# A nanobody against a pentapeptide repeat protein from Nostoc

Target, a pentapeptide repeat-containing protein from Nostoc sp. (possibly a single domain of it): MDGEELRRRYAAGEINFSGLNLSGVNISGSEPMEDVFINIDLSGINLSGANLTDTILAGANLTDANLSNTNLTGANLGQCKLIRANLSGANLTKACLDVVKFMDSDMRGAEL

Starting nanobody (VHH): EVQLVESGGGLVQAGGSLRLSCVASGITSEYSQLAWYRQPPGNERDWVATIFLVYIRYADSVKGRFTVSRDNAKNTLYLQMNSLEPEDTATYYCWDVDRDIWGQGTLVTVSS

Residues are numbered sequentially along each chain, not by an antibody convention. The site lay in loops near the target's C-terminal end and comprised A95 to M103, S105 to M107, and L112. It offered nonpolar side chains such as L97, V99, F102, M103 and M107, interspersed with charged ones such as D98 and K101. Both chains have a D98, so its owner is always specified.

In the starting binder, Q33 of CDR1 hydrogen-bonded to the target backbone at L97 and V99, while Y31 lay against target M107. CDR2 supplied F52, L53 and Y55, and CDR3 supplied W95, V97 and the binder's D98. All structures and effects described here are a structural model's predictions, plausible but not verified by experiment.

1. The first round applied Y55P/V97I/D98H to the starting binder, which served as the reference until improved upon. The predicted effect was strongly negative. Binder Y55 had rested on target L97 and hydrogen-bonded to its backbone and to target D98. Binder V97 had touched target V99, and binder D98 had bonded to the target backbone at F102 and M103. The variant could not be placed reliably. Proline cannot reproduce tyrosine's hydrogen bonds, and histidine is a poor mimic of a carboxylate, but no single substitution could be blamed.

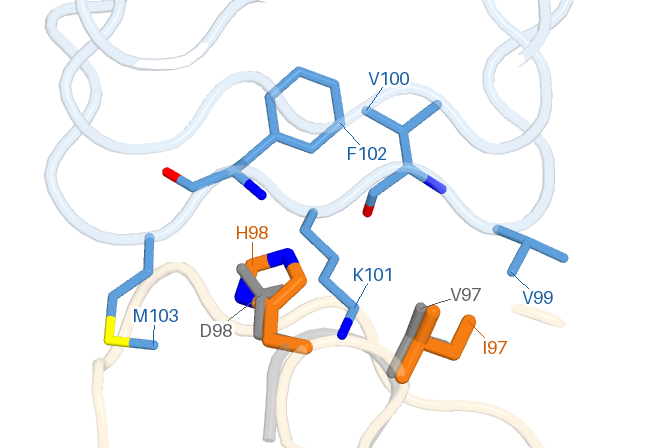
D98H and V97I, overlaid on the earlier pose near target V99 to M103, with old side chains gray, new ones orange and target residues blue. Dashes in these pictures mark polar contacts in a single prediction; a bond that most other predictions lack is treated as absent in the text.

2. W95Y, alone in CDR3, was computed to be highly unfavorable. The tryptophan had lain against target V99, and with tyrosine there was no dependable bound arrangement. In this background, the broad indole ring may have supplied nonpolar contact that the interface could not spare.

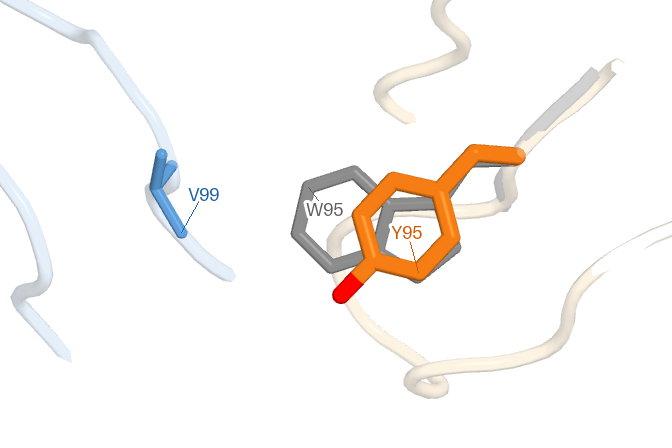
W95Y, overlaid on the earlier pose beside target V99.

3. With Q33T/F52I/Y55E, predicted binding was greatly reduced. Binder F52 had sat among target L97, F102, M107 and L112, while Q33 and Y55 held the target backbone. No trustworthy complex emerged. Threonine may have been too short, isoleucine lacked the flat ring, and glutamate would have brought a like charge toward target D98; any of these could have contributed.

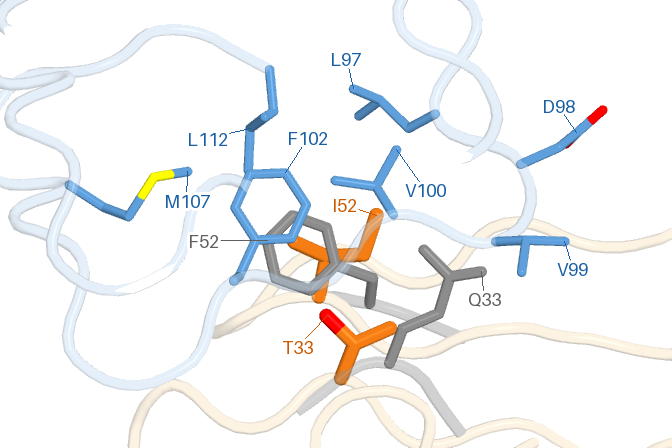
F52I and Q33T with target residues including L97, V99, F102 and M107.

4. The CDR2 substitution Y55F was predicted to be very harmful. Phenylalanine kept the ring that had covered target L97 but lacked the hydroxyl, and the binder's placement became uncertain. This suggested that the tyrosine's hydrogen bonds, to target D98 and the L97 backbone, mattered beyond its ring contact.

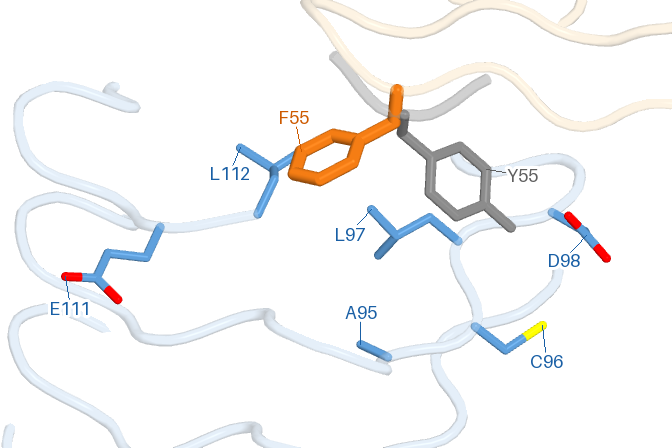
Y55F, overlaid on the earlier pose near target C96, L97, D98 and L112.

5. S32A, in CDR1, had a large negative predicted effect. The serine had made no persistent contact with the target, yet the alanine variant had no well-defined binding mode. The contacts did not explain this result.

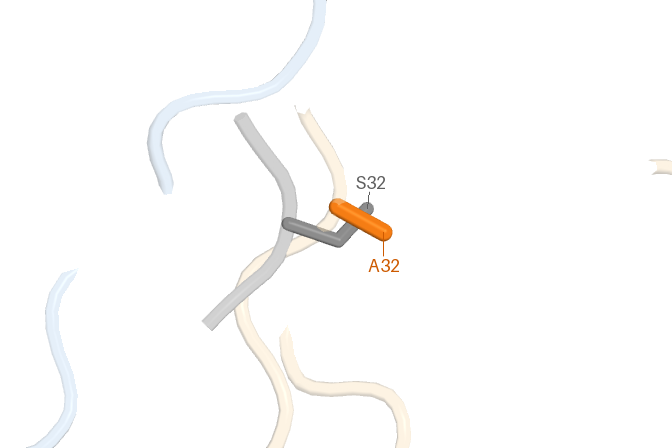
S32A in the binder, with no target residue near enough to be drawn.

6. S32A/Q33N/R57S was computed to be highly favorable and became the reference. Binder A32 made no lasting target contact. The shorter amide of N33 bonded to the backbone of target V100 instead of L97 and V99. In CDR2, R57 had only grazed target D98, whereas S57 hydrogen-bonded to it. The binder's framework residue W47 also came against target D98 and V99, although binder Y31, F52 and D98 lost contact with target M107, L97 and K101, respectively. Smaller polar side chains may have let the target loop settle closer to the framework. Since S32A alone had been unfavorable, the gain presumably required one or both of its companions.

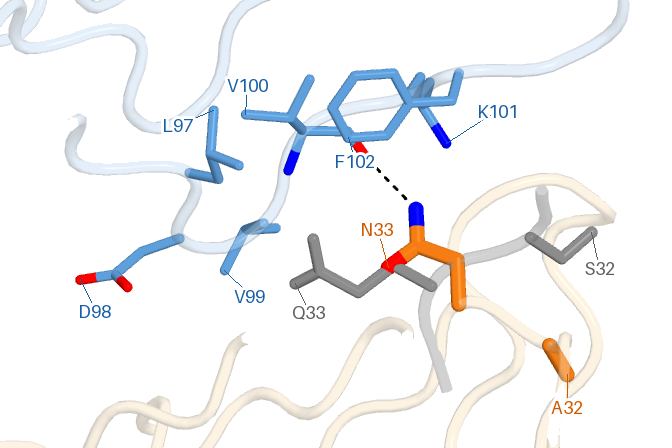
Q33N and S32A with the target segment from L97 to F102.

7. R99Y, in CDR3, left predicted binding essentially unchanged, and the reference was kept. Arginine and tyrosine both leaned on target M103. The methionine apparently accepted an aromatic ring about as readily as the long arginine side chain.

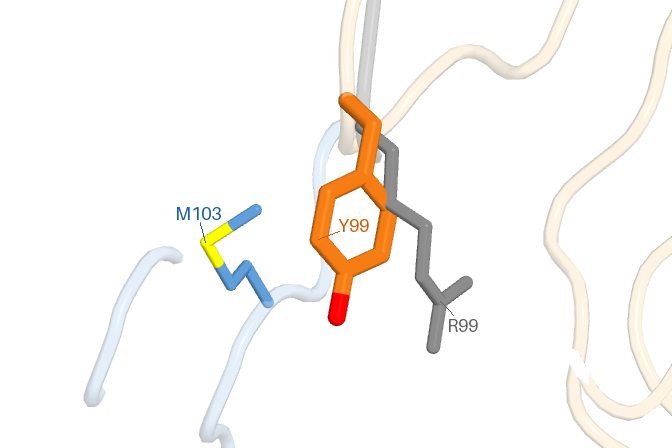
R99Y beside target M103.

8. For F52L/V54P/R99Y, the predicted effect was severely negative. Binder F52 had contacted target F102 and M107, V54 had touched target L112, and R99 had met target M103. The new contacts could not be established. Because R99Y alone had been harmless, suspicion fell on CDR2, where leucine removed an aromatic face and proline may have distorted the loop.

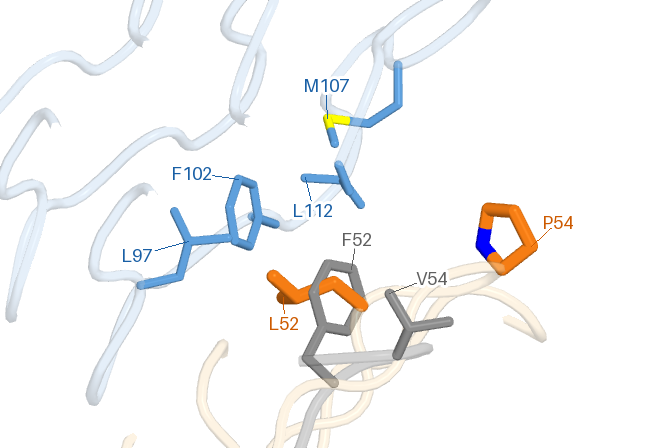
F52L and V54P with target L97, F102, M107 and L112.

9. S57L sharply reduced predicted binding. Leucine could not make the serine's hydrogen bond to target D98, and the model found no convincing fit. A bulkier, nonpolar group beside a carboxylate probably both crowded it and deprived it of a polar partner.

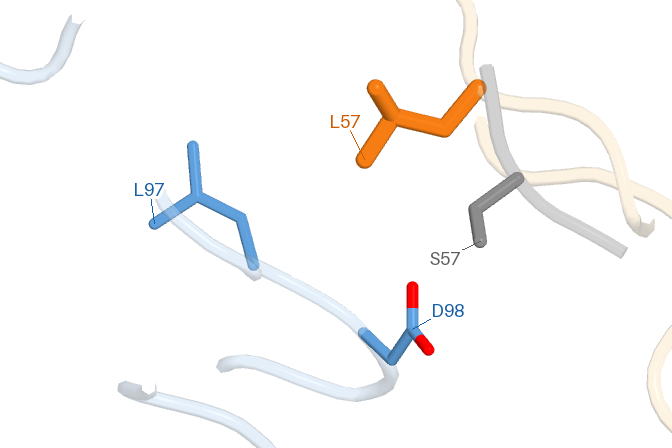
S57L near target L97 and D98.

10. W95Y, now made on the round 6 design, was predicted to be helpful and was carried forward. The tryptophan had lain on target V99, whereas the tyrosine only brushed target K101, a contact too slight to explain the gain. The same substitution had been very harmful in round 2. One possibility is that binder W47, now covering target V99, had made the indole at position 95 dispensable.

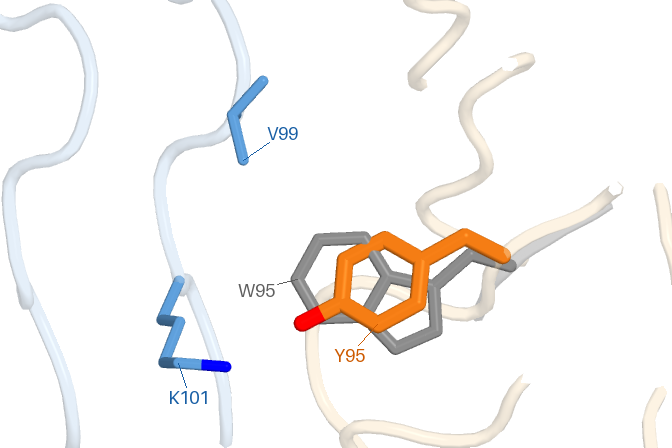
W95Y with target V99 and K101.

11. The combination T50R/Y55S/R99Y was computed to be very unfavorable. Binder T50, in CDR2, had fitted against target D98 and bonded to the backbone of target V99. The variant's position on the target was unresolved. Arginine may have been too large for that space despite its complementary charge, and serine probably could not reach the partners of Y55, a position already found sensitive in round 4.

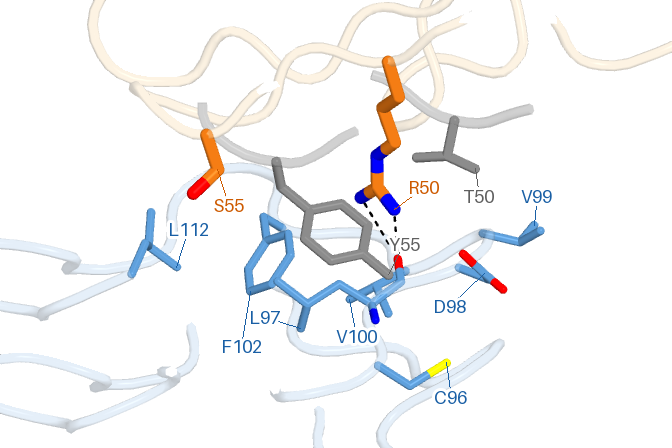
T50R and Y55S with target residues including C96, L97, D98 and V99.

12. Predicted binding was much reduced by N33M/T50L/S57K. Binder M33 lay against target L97 and V99 but gave up the bond to the V100 backbone. L50 only skimmed target D98 and V99, without threonine's backbone bond, and K57 formed a salt bridge with target D98. The contacts of binder Y31, F52 and D98 lost in round 6 returned, while W47 left the target and binder D98 no longer pressed on target F102. New nonpolar contact and a charge pair apparently could not replace the close hydrogen bonding of small side chains.

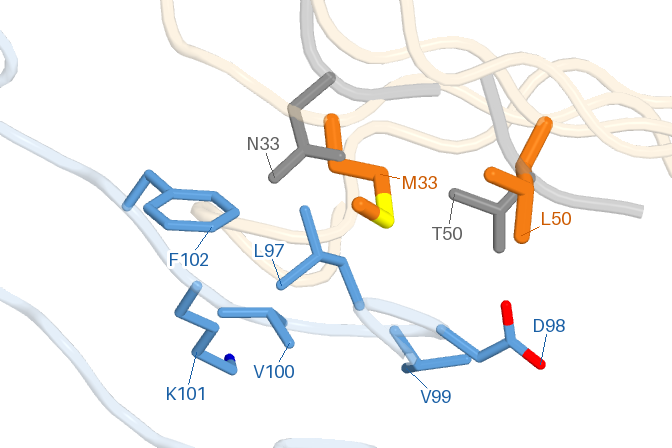
N33M and T50L with target L97 to F102.

13. L34F/V54S/R99Y had a positive predicted effect and gave the next reference. Binder position 34, in CDR1, made no stable target contact before or after. S54 touched target L112 more faintly than valine had, and Y99 kept the contact with target M103. The visible gain lay elsewhere: binder Y31 settled on target F102 and M107 and bonded to the S105 backbone. As R99Y alone had been neutral earlier, F34 or S54 may have helped indirectly by repositioning CDR1, although neither was tested alone.

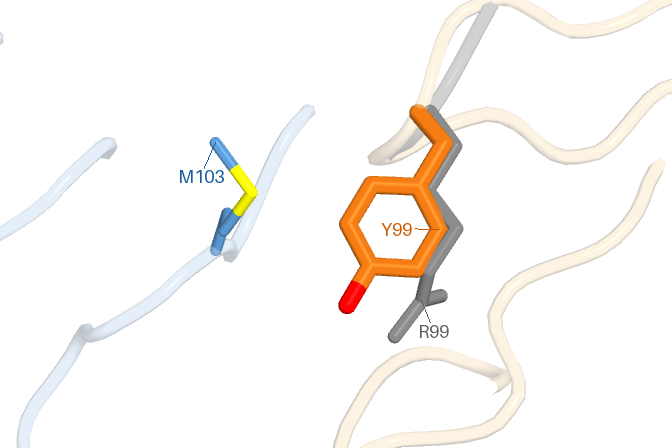
R99Y next to target M103.

14. F52V/Y95W/Y99N was predicted to be harmful. In the reference, binder F52 reached target L97, F102 and M107, but valine reached only F102. Y95, by now hydrogen-bonded to target K101, gave way to a tryptophan resting on target V99. N99 had no lasting hold on target M103, and binder V97 ceased to lie against target V99 and K101. The decline probably reflected thinner contact across both CDR2 and CDR3.

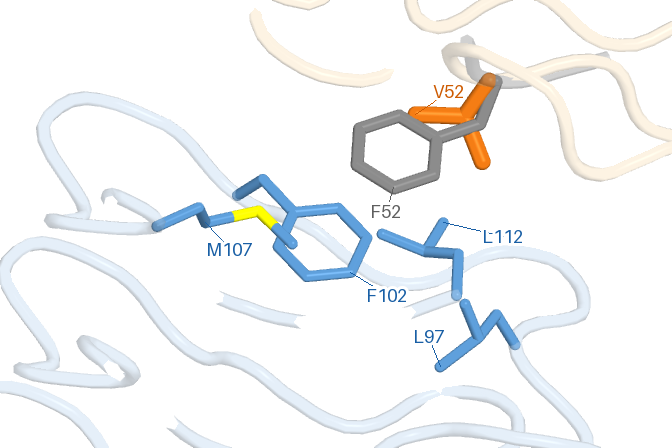
F52V with target L97, F102, M107 and L112.

15. When T50E/F52I/D98E was introduced, predicted binding was heavily reduced. No reliable geometry remained to inspect. Binder E50 would have put a negative charge beside target D98, and I52 removed the ring from the target's nonpolar cluster. Binder E98 kept its charge, but its extra methylene may have misaligned the bond to the target F102 backbone. These effects could not be separated.

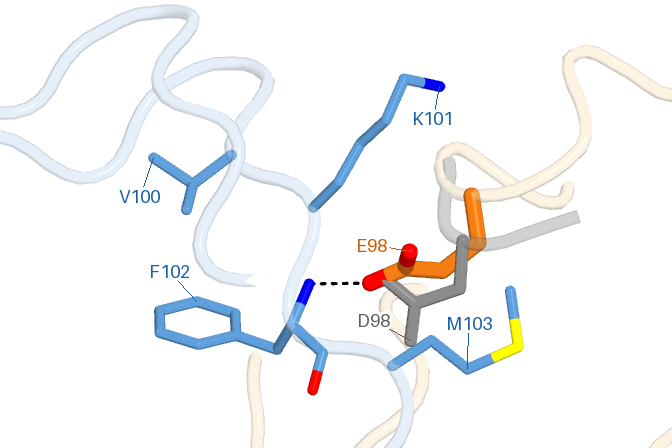
Binder substitution D98E with target V100, K101, F102 and M103.

16. The predicted effect of N33Y/Y95N/Y99A was strongly negative. The replaced residues had bonded to the target V100 backbone, bonded to target K101 and covered target M103, respectively. The model could not settle on a complex. Tyrosine plausibly overfilled position 33, while the shortened CDR3 side chains may have fallen short of their partners.

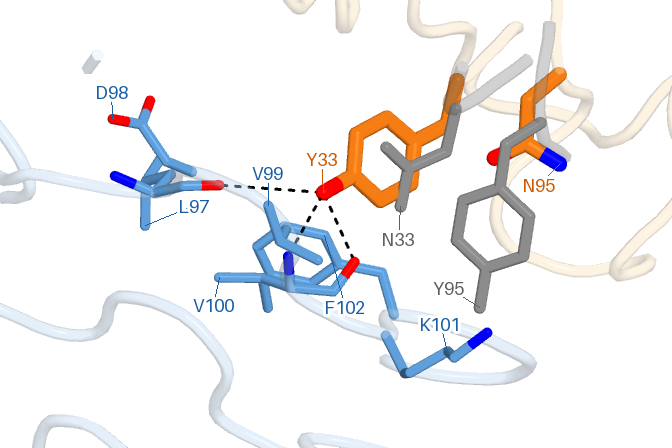
N33Y and Y95N alongside target L97 to F102.

17. Y31G/T50G/D100E was computed to be highly unfavorable. Binder E100, in CDR3, lay against target K101 and formed a salt bridge with it, where aspartate had scarcely reached. Neither glycine, however, kept the contacts of Y31 or T50. Binder F52 also lost target M107, and both Y95 and the V97 backbone lost their bonds to target K101. As in round 12, a new salt bridge seemed poor compensation for lost hydrogen bonds and close fit.

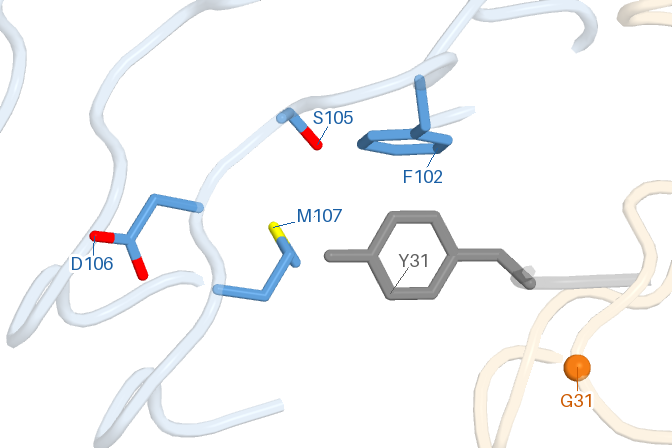
Y31G with target F102, S105, D106 and M107.

18. N33D/T50W/F52I was predicted to be severely harmful. The bound arrangement was too uncertain to interpret. Aspartate lacks the amide donor with which binder N33 may have engaged the target V100 backbone, and tryptophan probably crowded the space T50 had occupied by target D98 and V99. Isoleucine again removed the ring that had met target L97, F102 and M107.

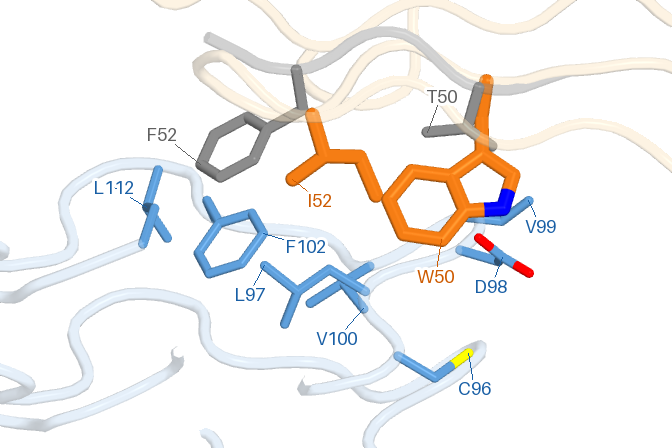
T50W and F52I, overlaid on the earlier pose near target L97, D98, V99 and F102.

The best design was that of round 13, which carried S32A/Q33N/L34F/V54S/R57S/W95Y/R99Y. Its predicted binding was greatly improved over the start, and its interface was modelled with confidence.

Final nanobody: EVQLVESGGGLVQAGGSLRLSCVASGITSEYANFAWYRQPPGNERDWVATIFLSYISYADSVKGRFTVSRDNAKNTLYLQMNSLEPEDTATYYCYDVDYDIWGQGTLVTVSS

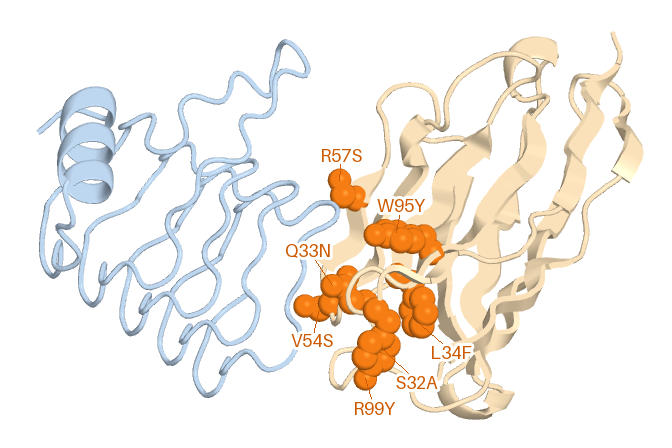
The final complex, with the target pale blue, the binder pale orange and side chains that differ from the start shown as orange spheres.

Against this target, the predictions favored hydrogen bonding along the loop backbone and around target D98. Small polar binder residues suited the center: N33 at the target V100 backbone, T50 at the V99 backbone and S57 at target D98, with framework W47 alongside. Binder Y55 appeared to need its hydroxyl. In CDR3, the favored arrangement had binder D98 bonded to the target F102 backbone, V97 against target V99 and K101, and Y95 bonded to K101, although that tyrosine helped only after the round 6 substitutions.

Around this polar center, the predictions favored aromatic cover from binder Y31 and F52 over target F102 and M107, with L53 against target L112. The evidence for these rings came only from combined substitutions, and L53 was never varied. Binder position 99 accepted either arginine or tyrosine against target M103. The predictions argued against bulky replacements at binder positions 33, 50 and 57, new acidic groups beside target D98, removal of the rings at positions 31, 52 and 55, and salt bridges gained at the expense of backbone hydrogen bonds.